Side-chain replacements in a minibinder against LC3C

The target was microtubule associated protein 1 light chain 3 gamma (LC3C).

Target sequence: MEWNQSENRPFKLRKRLATRIREATDIRAKYPNKIPVIVERYQKEKSLPKLDRTKFLVSEDISISQFIFTLRNRMSLTSTQAFYLLVNNNCLPCQSMTVAEVYRDNKDEDGFLYVTYASQEMFGDYGCDKDQ

Starting binder sequence: PTIEEQKKETIQEIKDLIIDLEDEIEYLAELISSGSSSEEIDESKFFIKILIEFIIDAIKRYIALLQ

Computed backbone of the complex, before any changes:
Amino acid sequence: MEWNQSENRPFKLRKRLATRIREATDIRAKYPNKIPVIVERYQKEKSLPKLDRTKFLVSEDISISQFIFTLRNRMSLTSTQAFYLLVNNNCLPCQSMTVAEVYRDNKDEDGFLYVTYASQEMFGDYGCDKDQ
Amino acid sequence: PTIEEQKKETIQEIKDLIIDLEDEIEYLAELISSGSSSEEIDESKFFIKILIEFIIDAIKRYIALLQ
Repeated sequence: MEWNQSENRPFKLRKRLATRIREATDIRAKYPNKIPVIVERYQKEKSLPKLDRTKFLVSEDISISQFIFTLRNRMSLTSTQAFYLLVNNNCLPCQSMTVAEVYRDNKDEDGFLYVTYASQEMFGDYGCDKDQ
Repeated sequence: PTIEEQKKETIQEIKDLIIDLEDEIEYLAELISSGSSSEEIDESKFFIKILIEFIIDAIKRYIALLQ
């Protein structure tokens, strides 16, 4: 597979697993009240801009809705522009949950929480906010 | 993977880490110039430190592949 040299490769492809584990471990040791989150644009997304950063340290008590608000502001989105956050490419998290709660349930084996943003819901029905 | 494939992968890893380091340094400069919080500045400095450590480790791995 070839990468476009004008674009950054996904975080997991830029760093091997051992490095990612060490990075997350060092971050958590240095900032125990922060959650290390990798935020990437959905690969097929066409309308939302790329963020200027991929790696975010998020206070553990911030809600998903507050985190979304921060990301929307960083991208200068208007209130009418749709923005969805997916965790592990599976579900839209319940927006009232804290980032720490989502991290506990969804962190990767390397210790990062991976989230993807898109302008439309990618899957629909597997959400943690839907069925029961 | 072959030794030659491992060399290419390690070189690409070093290149990616250097790009990340350049981006983090530029971000730190923006934080300082905009008067951002000391917490944000300290976080950025910490990321720079560990990126440098990762680059050194990757270079050591590349040198080991030459032998």

All structures and outcomes described here came from computation, not from experiment.

In the first trial, Glu24→Arg + Glu39→Asn + Phe46→Asp was predicted to lower affinity sharply from that of the starting design, the current lead. The glutamates had formed salt bridges with target Arg53 and Lys34, while Phe46 had rested against target Asp26, Ile27, Lys30 and Tyr31. No reliable pose emerged, but the new charges could have been repelled by target Arg53 and Asp26.

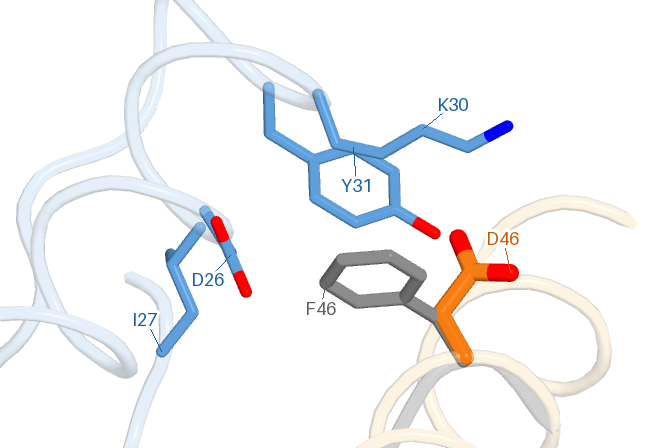
Phe46→Asp overlaid on the earlier pose, with the old side chain gray, the new one orange, and target Asp26, Ile27, Lys30 and Tyr31 blue. Only one of the repeated predictions is pictured each time, with dashes for its possible hydrogen bonds; the text counts only contacts that most of the models share.

Under Glu39→Gly + Glu43→Met + Phe47→Leu, the modelled interaction was strongly disfavoured, and the binder could not be placed with confidence. Both glutamates had paired with target Lys34, and Phe47 had packed against target Ile27, Lys55 and Leu57. Losing the charges, the ring or both could have been responsible.

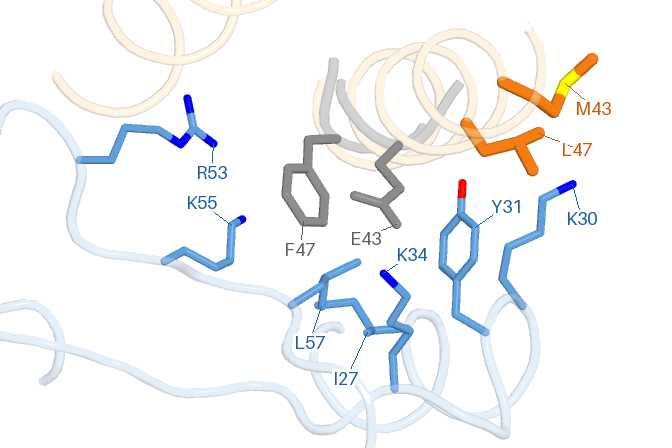
Phe47→Leu and Glu43→Met overlaid on the earlier pose, near target Ile27, Tyr31, Lys34, Lys55 and Leu57.

Predicted binding under Asp23→Thr + Glu24→His + Phe46→Trp was severely impaired, with no dependable pose. Binder Asp23 had made no steady contact, so the likelier causes were removing the acid paired with target Arg53 or enlarging the ring at binder position 46.

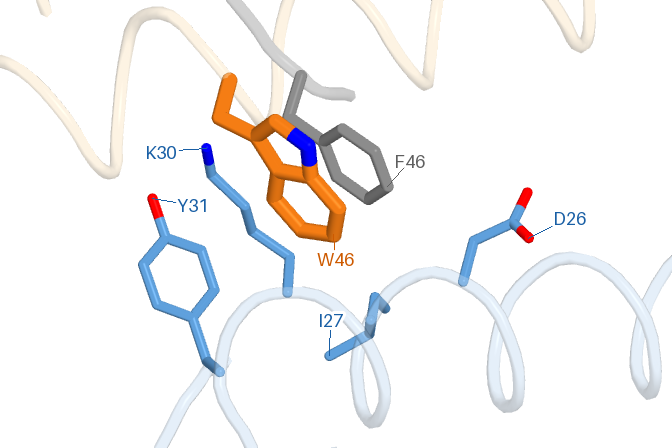
Phe46→Trp beside target Asp26, Ile27, Lys30 and Tyr31.

Following Asp20→Gln + Phe46→Tyr, computed binding was greatly reduced and the pose became uncertain. Neutral glutamine could not reproduce the salt bridge from Asp20 to target Arg14, and tyrosine's hydroxyl may have fitted poorly where phenylalanine had packed. The trial did not separate these effects.

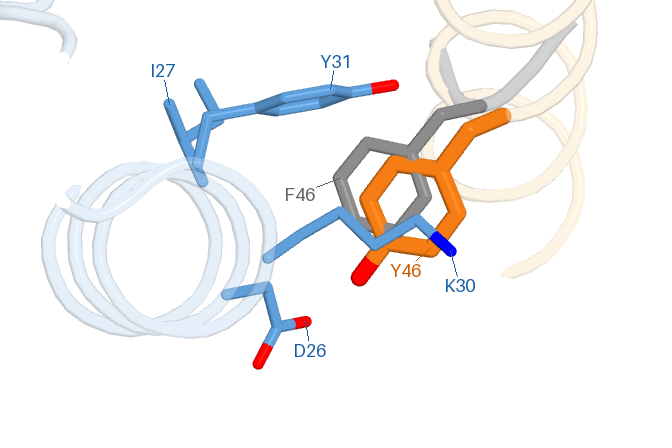
Phe46→Tyr overlaid on the earlier pose, with target Asp26, Ile27, Lys30 and Tyr31.

With Glu13→Ala + Phe46→Gln, affinity was expected to drop steeply, and no trustworthy pose was found. Alanine shortened a side chain that had leaned on target Arg16. Glutamine put a flexible polar group in place of a flat hydrophobic ring, plausibly a poor match for target Ile27 and Tyr31.

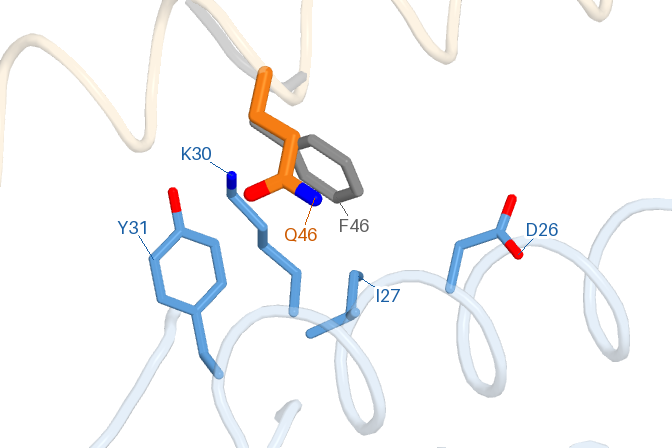
Phe46→Gln overlaid on the earlier pose, with target Asp26, Ile27, Lys30 and Tyr31.

Under Leu17→Phe + Glu43→Tyr + Phe46→Leu, interaction was predicted to be heavily disfavoured. Leu17 had touched target Lys15, while Glu43 and Phe46 had shared target Tyr31. Redistributing bulk among these sites may have spoiled the fit, although the new pose was too uncertain to show how.

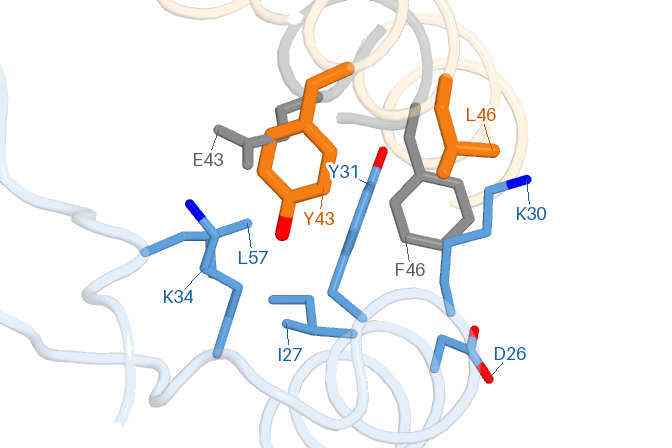
Glu43→Tyr and Phe46→Leu overlaid on the earlier pose, near target Ile27, Tyr31, Lys34 and Leu57.

Modelled binding under Phe47→Asp + Leu51→His + Asp57→Gln was badly impaired, without a credible pose. Aspartate put a charge where Phe47 had met the hydrophobic Ile27 and Leu57 of the target, and glutamine removed an acid paired with target Arg22. Leu51 had only grazed target Lys15.

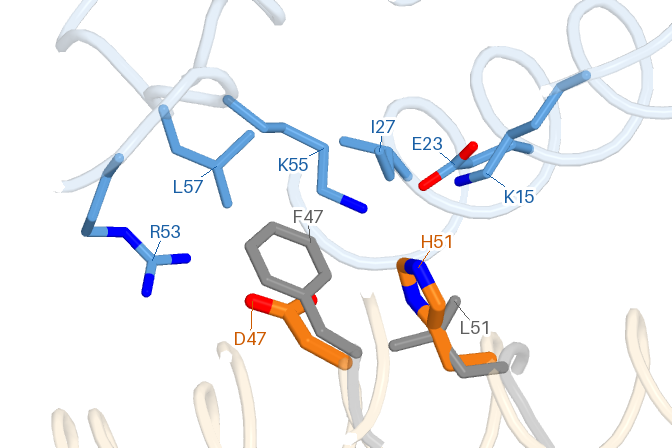
Phe47→Asp and Leu51→His overlaid on the earlier pose, near target Lys15, Ile27, Lys55 and Leu57.

Following Glu43→Gln + Ile50→Gln, predicted binding was greatly enhanced, and this variant became the current lead. On the binder's second helix, Gln43 gave up the salt bridge to target Lys34 but still packed against target Tyr31 and Leu57. Where Ile50 had simply rested on target Glu23, Gln50 formed a hydrogen bond to its backbone. A neutral amide may have suited either site better, but neither replacement was tested alone.

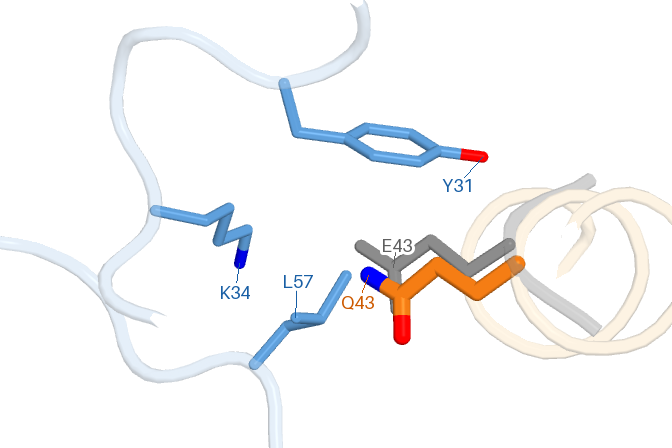
Glu43→Gln beside target Tyr31, Lys34 and Leu57.

With Tyr27→Arg + Gln50→Leu + Phe54→Ala, computed affinity fell far below that of the current lead. Binder Arg27 lost tyrosine's hydrogen bond to target Arg74 and brought a like charge near target Arg53, whose salt bridge with binder Glu24 disappeared. Leu50 traded the backbone hydrogen bond for packing on target Asp26 and Ile27. Phe54 had covered target Thr19, Arg22 and Glu23, whereas alanine scarcely reached Thr19.

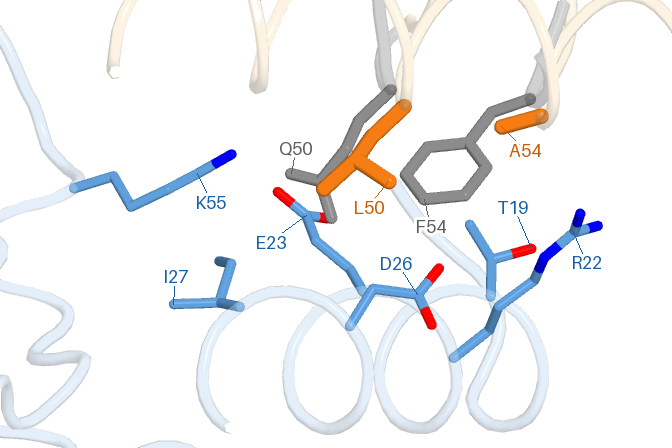
Gln50→Leu and Phe54→Ala near target Thr19, Arg22, Glu23, Asp26 and Ile27.

Under Ile11→Leu + Asp20→Glu + Gln43→Ile, the modelled interaction was favoured, and all three replacements passed into the current lead. On the first helix, Glu20 kept the salt bridge to target Arg14 and added bridges to target Lys15 and Lys55, despite approaching the target's acidic Glu23. Its longer reach was a plausible source of the gain. Ile43 may also have helped by offering target Tyr31 and Leu57 a hydrophobic partner, while position 11 made no steady contact either way.

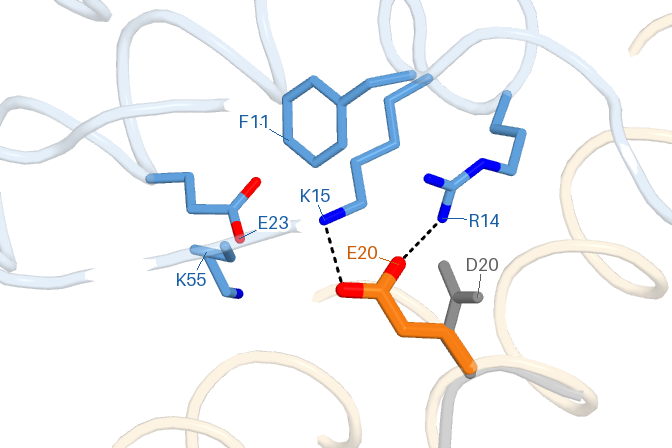
Asp20→Glu among target Arg14, Lys15, Glu23 and Lys55.

Predicted binding under Leu11→Ile + Ile19→Leu + Phe54→His was impaired. Binder position 11 stayed out of steady contact, and Leu19 lost isoleucine's packing on target Trp3. His54 retained target Thr19 but not Arg22 or Glu23, suggesting that a smaller, more polar ring covered this helix less well.

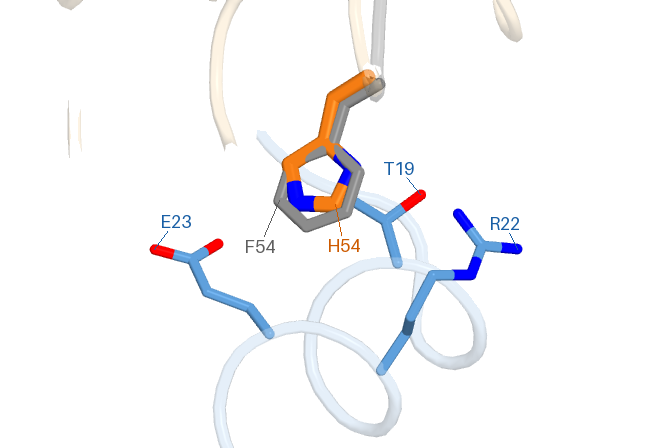
Phe54→His beside target Thr19, Arg22 and Glu23.

Following Ile19→Val + Glu20→Trp, computed binding was sharply reduced, leaving no reliable pose. Valine trimmed the side chain that had met target Trp3. Tryptophan, bulky and uncharged, was probably ill suited to the basic cluster of target Arg14, Lys15 and Lys55.

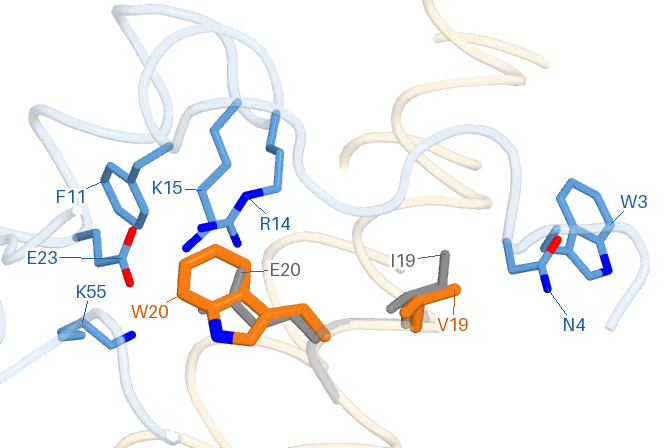
Glu20→Trp and Ile19→Val overlaid on the earlier pose, near target Trp3, Arg14, Lys15 and Lys55.

With Gln50→Leu + Ile52→Thr + Glu53→Arg, affinity was expected to stay about level, and the current lead was retained. Leu50 exchanged the backbone hydrogen bond for packing on target Asp26, and position 52 had no steady contact before or after. Arginine at binder position 53 turned a salt bridge with target Arg22 into a like-charge encounter, but removed one with target Asp26. Either the effects offset each other or these contacts mattered little.

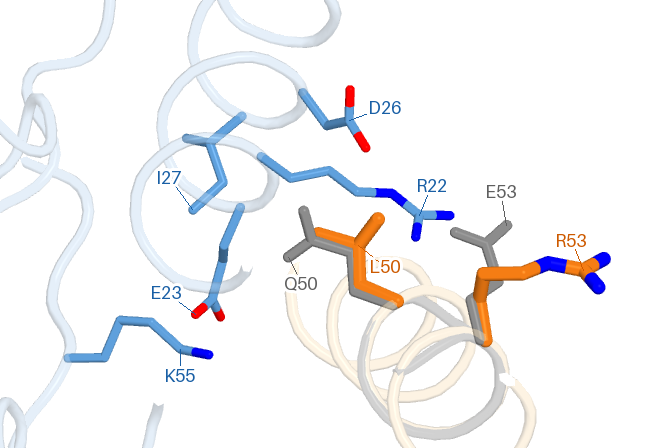
Gln50→Leu and Glu53→Arg near target Arg22, Glu23 and Asp26.

Under Glu13→Asn + Gln50→Tyr, interaction was predicted to be strongly disfavoured. Asn13 swapped packing on target Arg16 for hydrogen bonds to the backbone of target Leu13 and Arg14. Tyr50 packed on and hydrogen-bonded to target Asp26, leaving the Glu23 backbone. Elsewhere, binder Glu9 gained a salt bridge to target Arg9, binder Glu53 no longer sat close to target Asp26, and binder Tyr27 lost its bond to target Arg74. These mixed changes did not explain so large a decline.

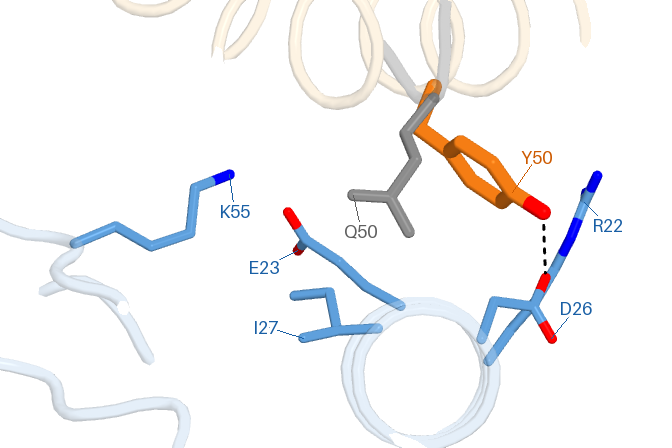
Gln50→Tyr near target Glu23, Asp26 and Ile27.

Modelled binding under Gln12→Trp + Lys15→Phe + Phe47→Lys was severely impaired. Neither new aromatic residue made steady contact, at positions that had offered little or none before. Lys47 lost the ring's packing on target Ile27, Lys55 and Leu57 and approached the target's positive Arg53, probably the main cost. The bond from binder Tyr27 to target Arg74 also vanished.

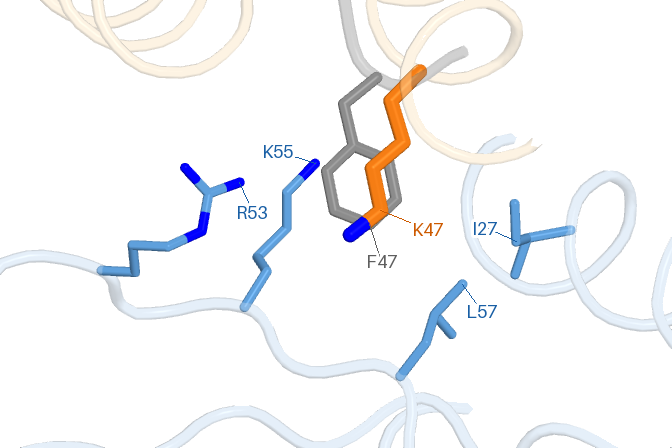
Phe47→Lys beside target Ile27, Arg53, Lys55 and Leu57.

Following Phe46→Tyr + Phe54→Trp, predicted binding was greatly reduced. Tyr46 kept target Lys30 and Tyr31 but lost Asp26 and Ile27, while Trp54 kept target Thr19 and Glu23 but lost Arg22. Binder Gln50 also lost its backbone hydrogen bond, suggesting that the larger rings disturbed the fit between the helices.

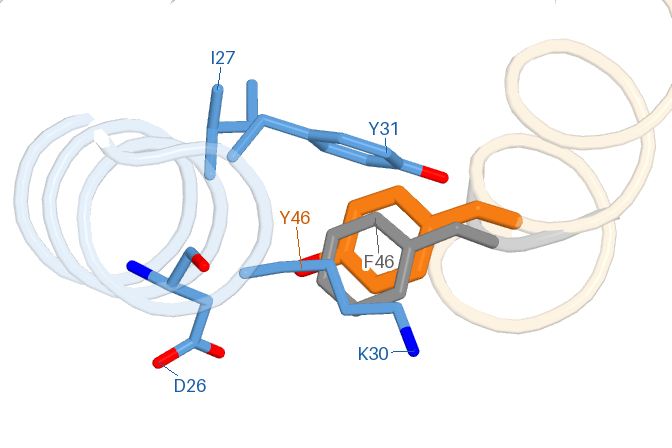
Phe46→Tyr beside target Asp26, Ile27, Lys30 and Tyr31.

With Glu20→Asn + Asp42→Ser + Asp57→Gly, computed affinity dropped steeply. Asn20 offered only a hydrogen bond to target Lys15 in place of glutamate's salt bridges. Gly57 lost the bridge to target Arg22 and may have loosened the binder's helix. Position 42 just brushed target Tyr31 either way.

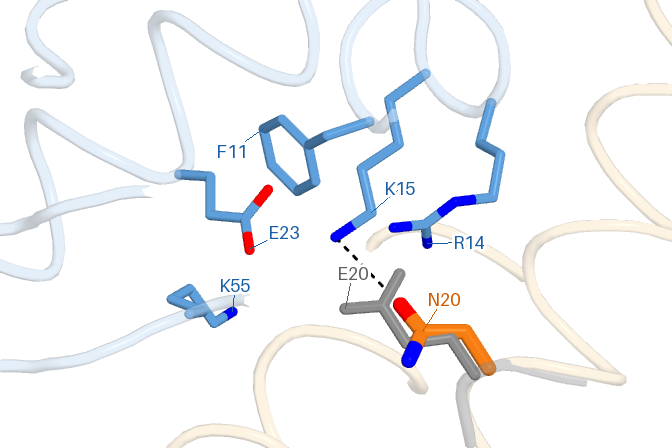
Glu20→Asn among target Arg14, Lys15, Glu23 and Lys55.

Under Glu20→Ala + Phe47→Asp + Arg61→Asn, the modelled interaction was heavily disfavoured and the pose was unresolved. Arg61 had lain against target Arg16 despite their like charges. Any relief there was presumably outweighed by removing the binder's Glu20 salt bridges and Phe47 packing.

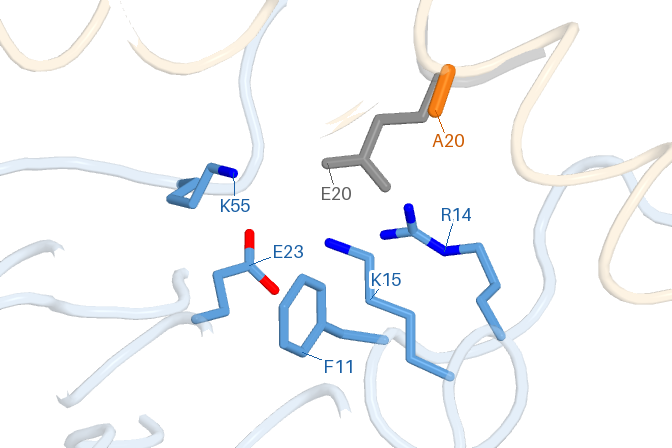
Glu20→Ala overlaid on the earlier pose, among target Arg14, Lys15, Glu23 and Lys55.

The best design overall carried Ile11→Leu + Asp20→Glu + Glu43→Ile + Ile50→Gln relative to the start. It was predicted to bind far better, with a confidently modelled interface.

Final binder sequence: PTIEEQKKETLQEIKDLIIELEDEIEYLAELISSGSSSEEIDISKFFIKQLIEFIIDAIKRYIALLQ

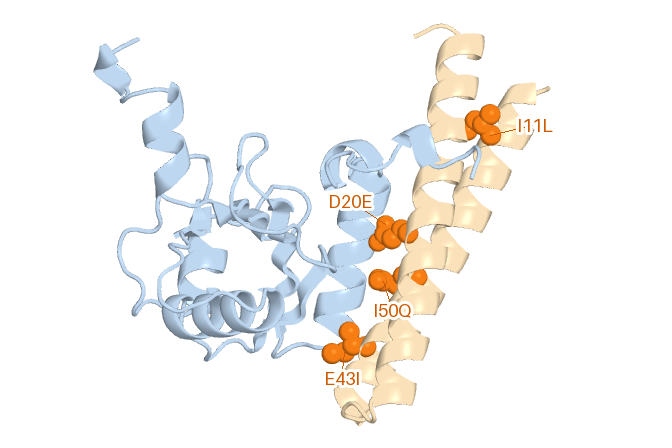
The final complex, with the target pale blue, the binder pale orange and the side chains that differ from the start shown as orange spheres.

On the binder's first helix, the predictions favoured acids facing the target's basic residues: Asp16 for target Arg9, Glu24 for target Arg53, and especially Glu20, long enough to reach target Arg14, Lys15 and Lys55. Binder Ile19 against target Trp3 and binder Tyr27 against target Arg53 and Arg74 completed that face.

On the second helix, they favoured phenylalanine at 46, 47 and 54, an uncharged residue such as isoleucine at 43 against target Tyr31 and Leu57, and acids at 39 and 57 for target Lys34 and Arg22. Glutamine suited binder position 50, although leucine there was tolerated in a variant that also reversed the charge at 53. Since replacements always came in groups, each preference remained an inference. The predictions argued most consistently against shrinking, enlarging or adding polarity to the three phenylalanines, removing the acid at binder position 20, and placing positive charge beside target Arg53.